The target is an SH3 domain-containing protein from Acetobacteraceae. Its site is a patch of strands and adjoining loops, where small side chains and exposed backbone lie among charged residues.

Target sequence: MGTAPTAQGTAVAVPADPLLAFAATAAPGMESSVTLPQTGRPTRVRLLRAYNAASGHECREVLLGSGLEERSRLVCQADGTWREARPLLRSGTARP

The starting design, a 67-residue helical minibinder: SSEEKEFSKLAETFDEQAVYVKNNPTPEAIKEYKKMADKLEEMMKDVPLSPKIKKDAKENIAIARQL

Every structure and binding outcome here is computed, and none has been measured.

Helix 1 of the binder supplies most of the starting interface, running from target H57 past the A54–S55 loop to S72. Helix 3 meets the same loop and the flanking target residues N52 and G56. All replacements are in the binder, and each step builds on the working design, the best so far.

## Step 1: positions 12 and 14

E to K at position 12, with F to M at position 14, is expected to reduce affinity sharply. Binder E12 hydrogen-bonds to target H57, and F14 rests against target A54. The variant has no reliable placement, and either the charge reversal or the lost ring could be responsible.

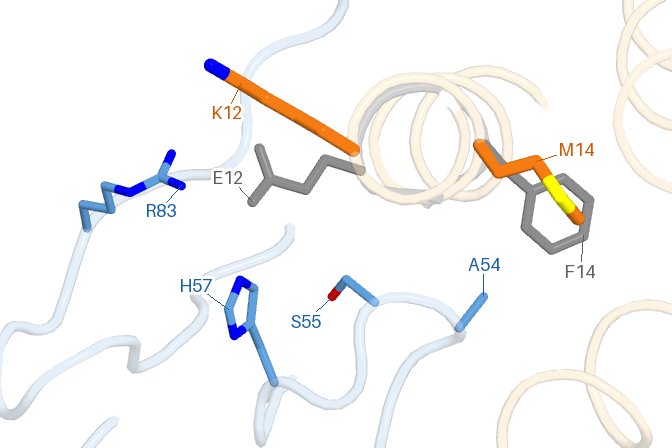
E to K at position 12 and F to M at position 14, overlaid on the earlier pose, with old side chains gray, new ones orange and target A54, S55 and H57 blue. Each close-up shows one of several predicted models, with close polar atoms joined by dashes; only those that persist from model to model count as bonds in the text.

## Step 2: positions 12, 19 and 40

Combining E to Q at position 12, V to W at position 19 and L to I at position 40 is expected to reduce affinity greatly. No convincing complex emerges. Binder V19 fits against target S72, L74 and P87, where tryptophan may be too bulky, though the other replacements could contribute.

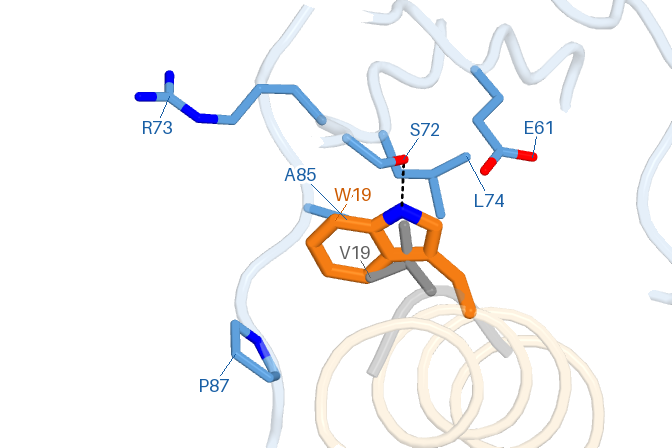
V to W at position 19, near target S72, L74 and P87.

## Step 3: positions 17 and 56

Reduced affinity is expected from Q to Y at position 17 with D to N at position 56. The tyrosine gains contact with target L88, but the asparagine only grazes target N52 and G56, where the aspartate packs. That loosening may outweigh the gain.

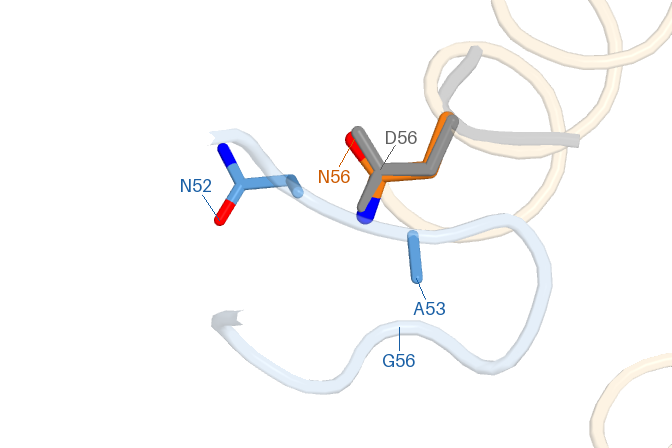
D to N at position 56, beside target N52, A53 and G56.

## Step 4: position 7

F to A at position 7 is expected to reduce affinity severely. Binder F7 only brushes target A54, so direct contact hardly explains why the variant cannot be placed confidently. Perhaps the ring supports the binder's own fold.

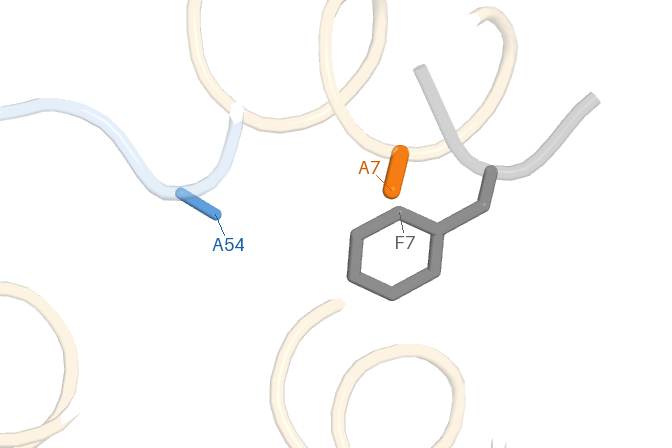
F to A at position 7, near target A54.

## Step 5: position 16

With E to Q at position 16, affinity is expected to stay about level. Both side chains lie against target A85 and R86, and the amide adds a hydrogen bond to the latter's backbone without evident benefit. The starting sequence remains the working design.

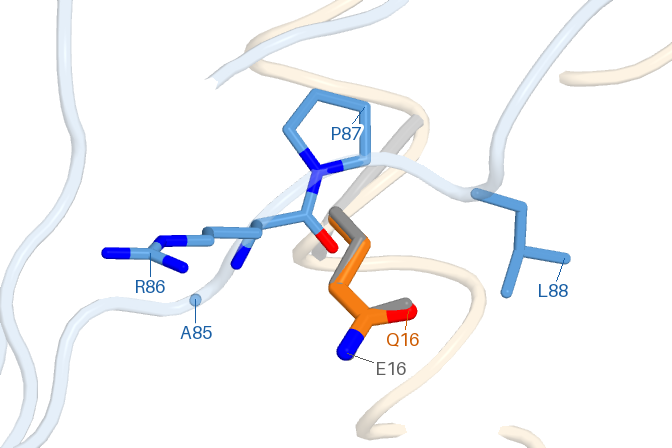
E to Q at position 16, alongside target A85 and R86.

## Step 6: positions 15 and 60

D to S at position 15 and N to V at position 60 are together expected to reduce affinity steeply. Binder D15 hydrogen-bonds to target S55 and the backbone of A54 and S55, while binder N60 bonds to the backbone of target N52. Serine is shorter and valine's side chain cannot hydrogen-bond, which may be why no dependable pose remains.

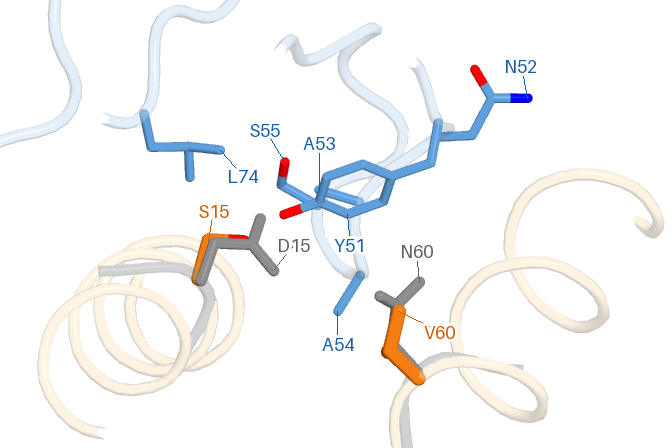
D to S at position 15 and N to V at position 60, overlaid on the earlier pose by target N52 through S55.

## Step 7: positions 2 and 22

A large reduction in affinity is expected for S to P at position 2 with K to S at position 22. Binder S2 has no stable target contact, whereas K22 forms a salt bridge with target E61. The variant's placement is uncertain, plausibly through loss of that charge pair, although proline's effect is not separated.

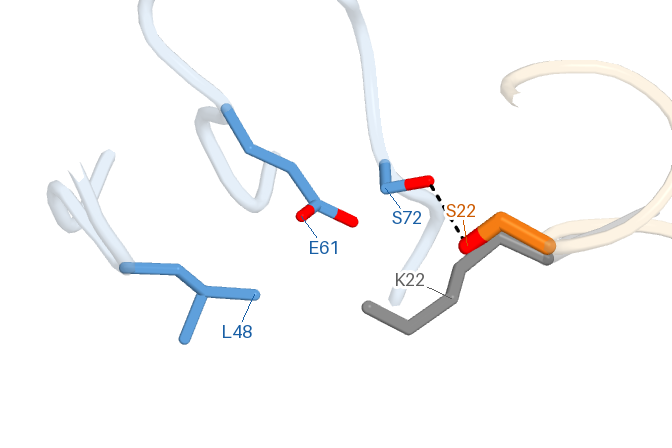
K to S at position 22, near target E61 and S72.

## Step 8: position 8

S to I at position 8 is expected to enhance affinity, and it enters the working design. Serine makes no lasting contact, while isoleucine just reaches target S55 and H57. A little extra nonpolar cover at the edge of the site may be the benefit.

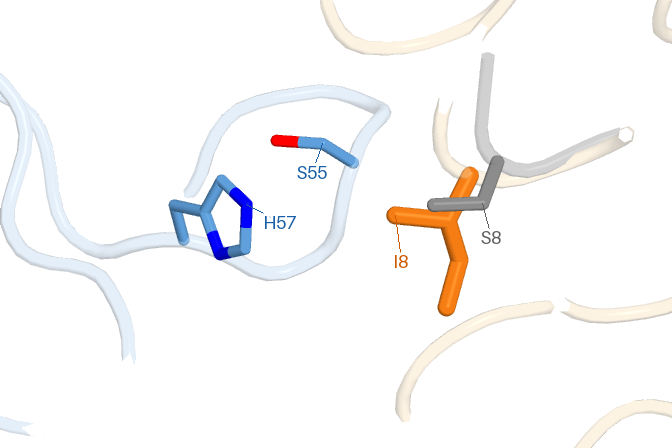
S to I at position 8, beside target S55 and H57.

## Step 9: position 56

Changing D to H at position 56 is expected to reduce affinity. Histidine keeps contact with target N52 but gives up G56. Hydrogen bonds also disappear between binder K52 and the target G56 backbone, and between binder Q17 and target R90, suggesting a wider disturbance.

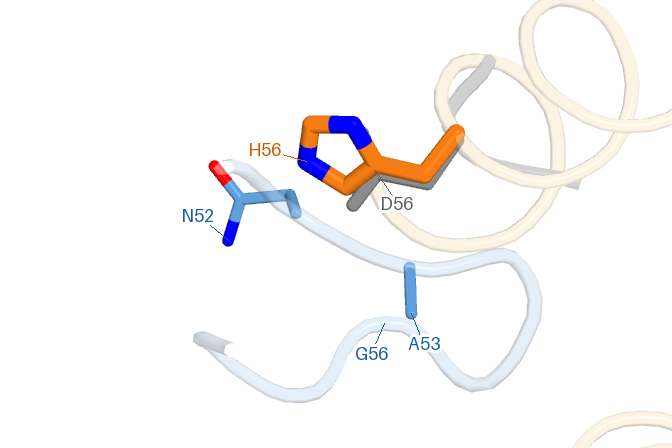
D to H at position 56, next to target N52 and G56.

## Step 10: positions 16 and 23

E to D at position 16, paired with N to S at position 23, is expected to reduce affinity drastically. Binder E16 lies along target A85 through P87, and N23 packs against target R71 and S72, bonding to the latter's backbone. The shorter side chains may fail to reach, but there is no trustworthy pose to inspect.

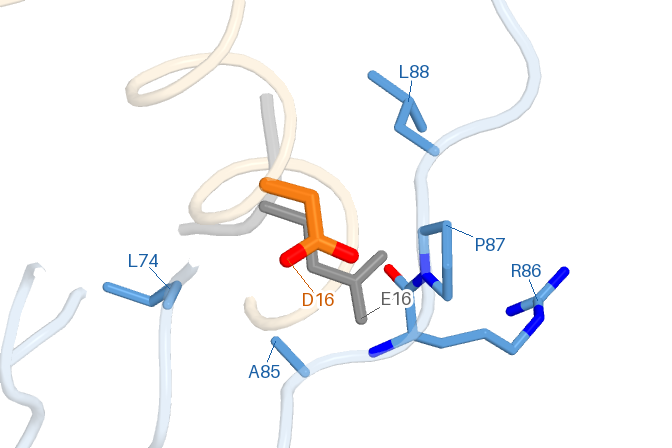
E to D at position 16, near target A85, R86 and P87.

## Step 11: positions 16 and 53

Enhanced affinity is expected from E to Q at position 16 with I to L at position 53, and both are carried forward. Glutamine retains target A85 and R86 but lets go of P87. Leucine settles against target S55, whereas isoleucine only skims A54. Since glutamine alone is neutral in step 5, leucine's fit may matter more, but it is never tested separately.

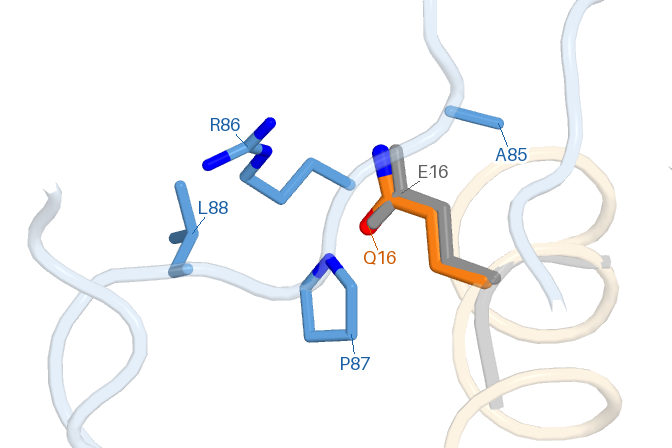
E to Q at position 16, with target A85 through L88.

## Step 12: position 56

On its own, D to N at position 56 is expected to reduce affinity strongly. Packing against target N52 and G56 fades to a light touch, and binder K52 again loses its bond to the target G56 backbone. The side chains are similar in size, so the charge probably matters, perhaps by holding K52 in place.

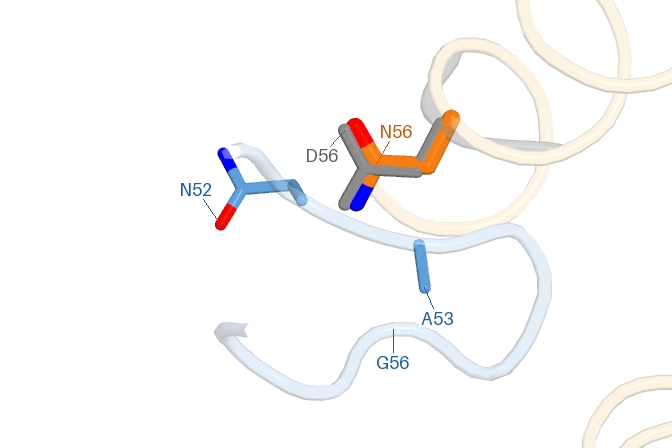
D to N at position 56, facing target N52, A53 and G56.

## Step 13: positions 14 and 23

F to L at position 14 plus N to L at position 23 is expected to reduce affinity greatly. The leucines scarcely reach target A54 and S72, respectively, and the backbone hydrogen bond to S72 is gone. Binder V19 also loses target S72 and R73, as though this part of helix 1 lifts away.

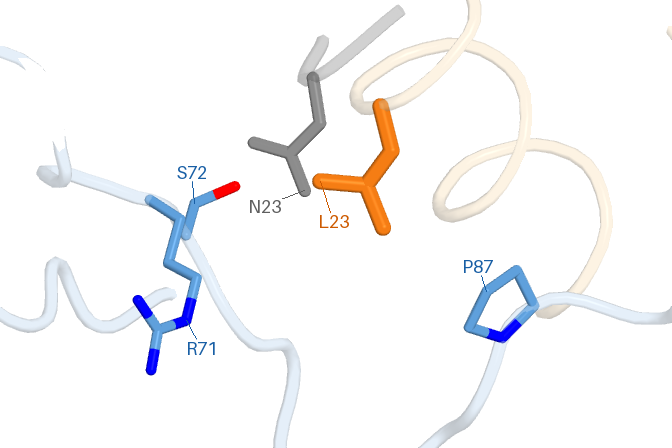
N to L at position 23, near target R71 and S72.

## Step 14: positions 12 and 23

Sharply reduced affinity is expected with E to L at position 12 and N to W at position 23. Leucine packs against target S55 and H57, and tryptophan against target S72, but neither preserves the original hydrogen bond. Binder V19 and K22 lose packing too. Hydrophobic contact seems a poor substitute for these polar pairings.

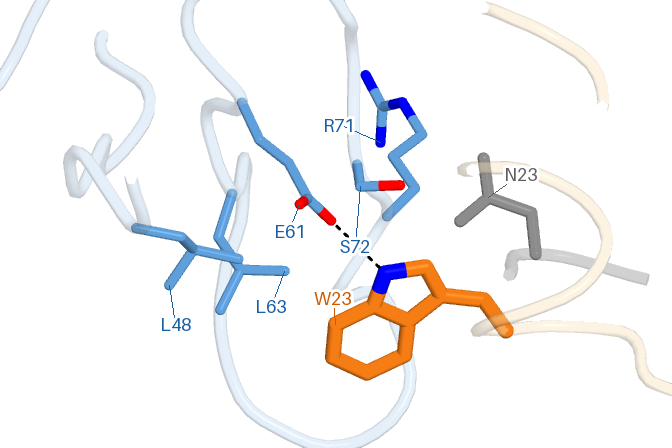
N to W at position 23, among target E61, R71 and S72.

## Step 15: positions 7 and 16

Together, F to M at position 7 and Q to I at position 16 are expected to reduce affinity substantially. Methionine grazes target A54 as the ring does, and isoleucine adds contact with target P87. Elsewhere, binder D15 and K52 lose their backbone bonds to target S55 and G56, suggesting an indirect cost that new packing by binder L53 does not repay.

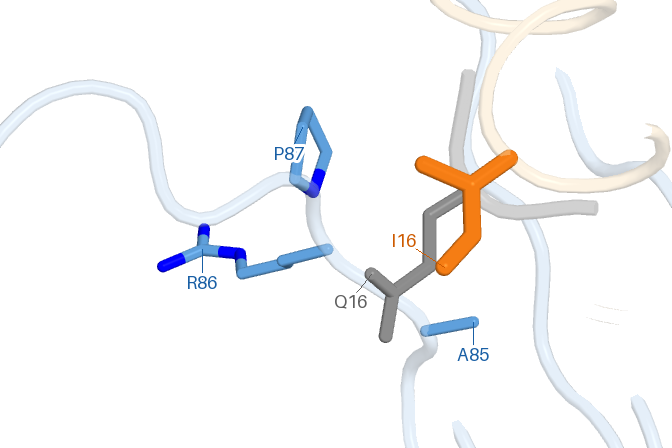
Q to I at position 16, beside target A85, R86 and P87.

## Step 16: position 20

Y to L at position 20 is expected to leave affinity essentially unchanged and is not kept. Leucine meets target P87, which the tyrosine no longer steadily contacts, while binder V19 loses target R73. The effects may cancel.

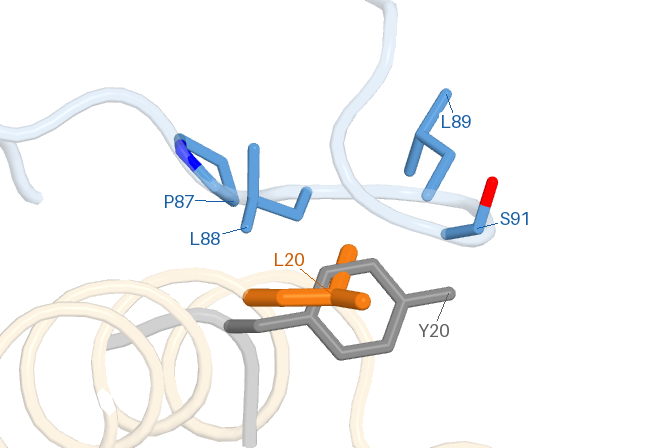
Y to L at position 20, near target P87 and L88.

## Step 17: positions 8, 32 and 60

I to Q at position 8, E to R at position 32 and N to R at position 60 are jointly expected to reduce affinity. Binder Q8 gains a backbone bond to target S55, but R60 loses the one to target N52, and binder R32 brings like charge near target R90. Helix 3 also releases target G56, leaving several possible causes.

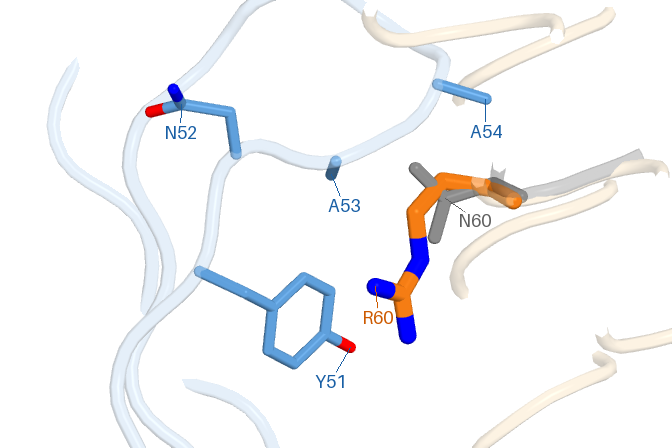
N to R at position 60, alongside target Y51 through A54.

## Step 18: positions 22 and 57

For K to H at position 22 with A to F at position 57, a severe reduction in affinity is expected. The complex cannot be modelled reliably. Mostly neutral histidine would probably forfeit the salt bridge to target E61, and phenylalanine may crowd target A54, which the alanine already brushes.

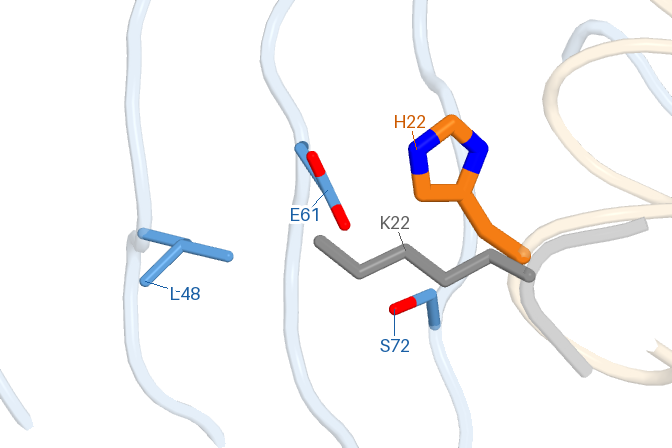
K to H at position 22, overlaid on the earlier pose near target L48, E61 and S72.

## Step 19: positions 33, 36 and 46

Y to H at position 33, M to T at position 36 and D to T at position 46 are expected to enhance affinity, and all are kept. These helix 2 positions have no persistent target contact before or after, so the interface does not explain the gain.

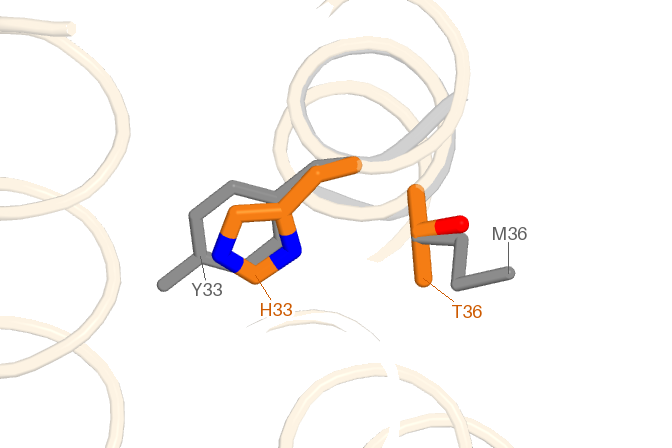
M to T at position 36 and Y to H at position 33, with no target residue close enough to show.

## The resulting design

The best design overall combines the replacements from steps 8, 11 and 19, and its predicted affinity is far above that of the start.

Its sequence: SSEEKEFIKLAETFDQQAVYVKNNPTPEAIKEHKKTADKLEEMMKTVPLSPKLKKDAKENIAIARQL

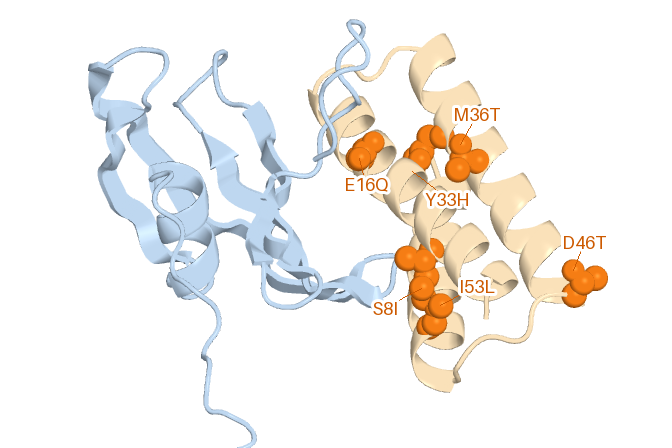
The whole complex, with the target pale blue, the binder pale orange and side chains that differ from the start as orange spheres.

The predictions favor a binder that grips exposed target backbone with polar side chains: D15 at the target's A54–S55 loop, N23 at target S72, N60 at target N52 and K52 at target G56, with an acidic D56 alongside. Binder E12 pairs with target H57, and a positive K22 with target E61. Of these, only D56 is tested alone, and K52 is never varied.

Nonpolar packing completes the interface, with binder A11, F14 and L53 around the target loop, I8 at its edge and a compact V19 against target S72 through L74. Position 16 accepts glutamate or glutamine, and position 20 tolerates leucine. The predictions discourage trimming F7 to alanine or neutralizing D56 and, less certainly, shortening the hydrogen-bonding side chains, exchanging them for hydrophobic ones, removing the charge at position 22 or putting large rings at positions 19 and 57.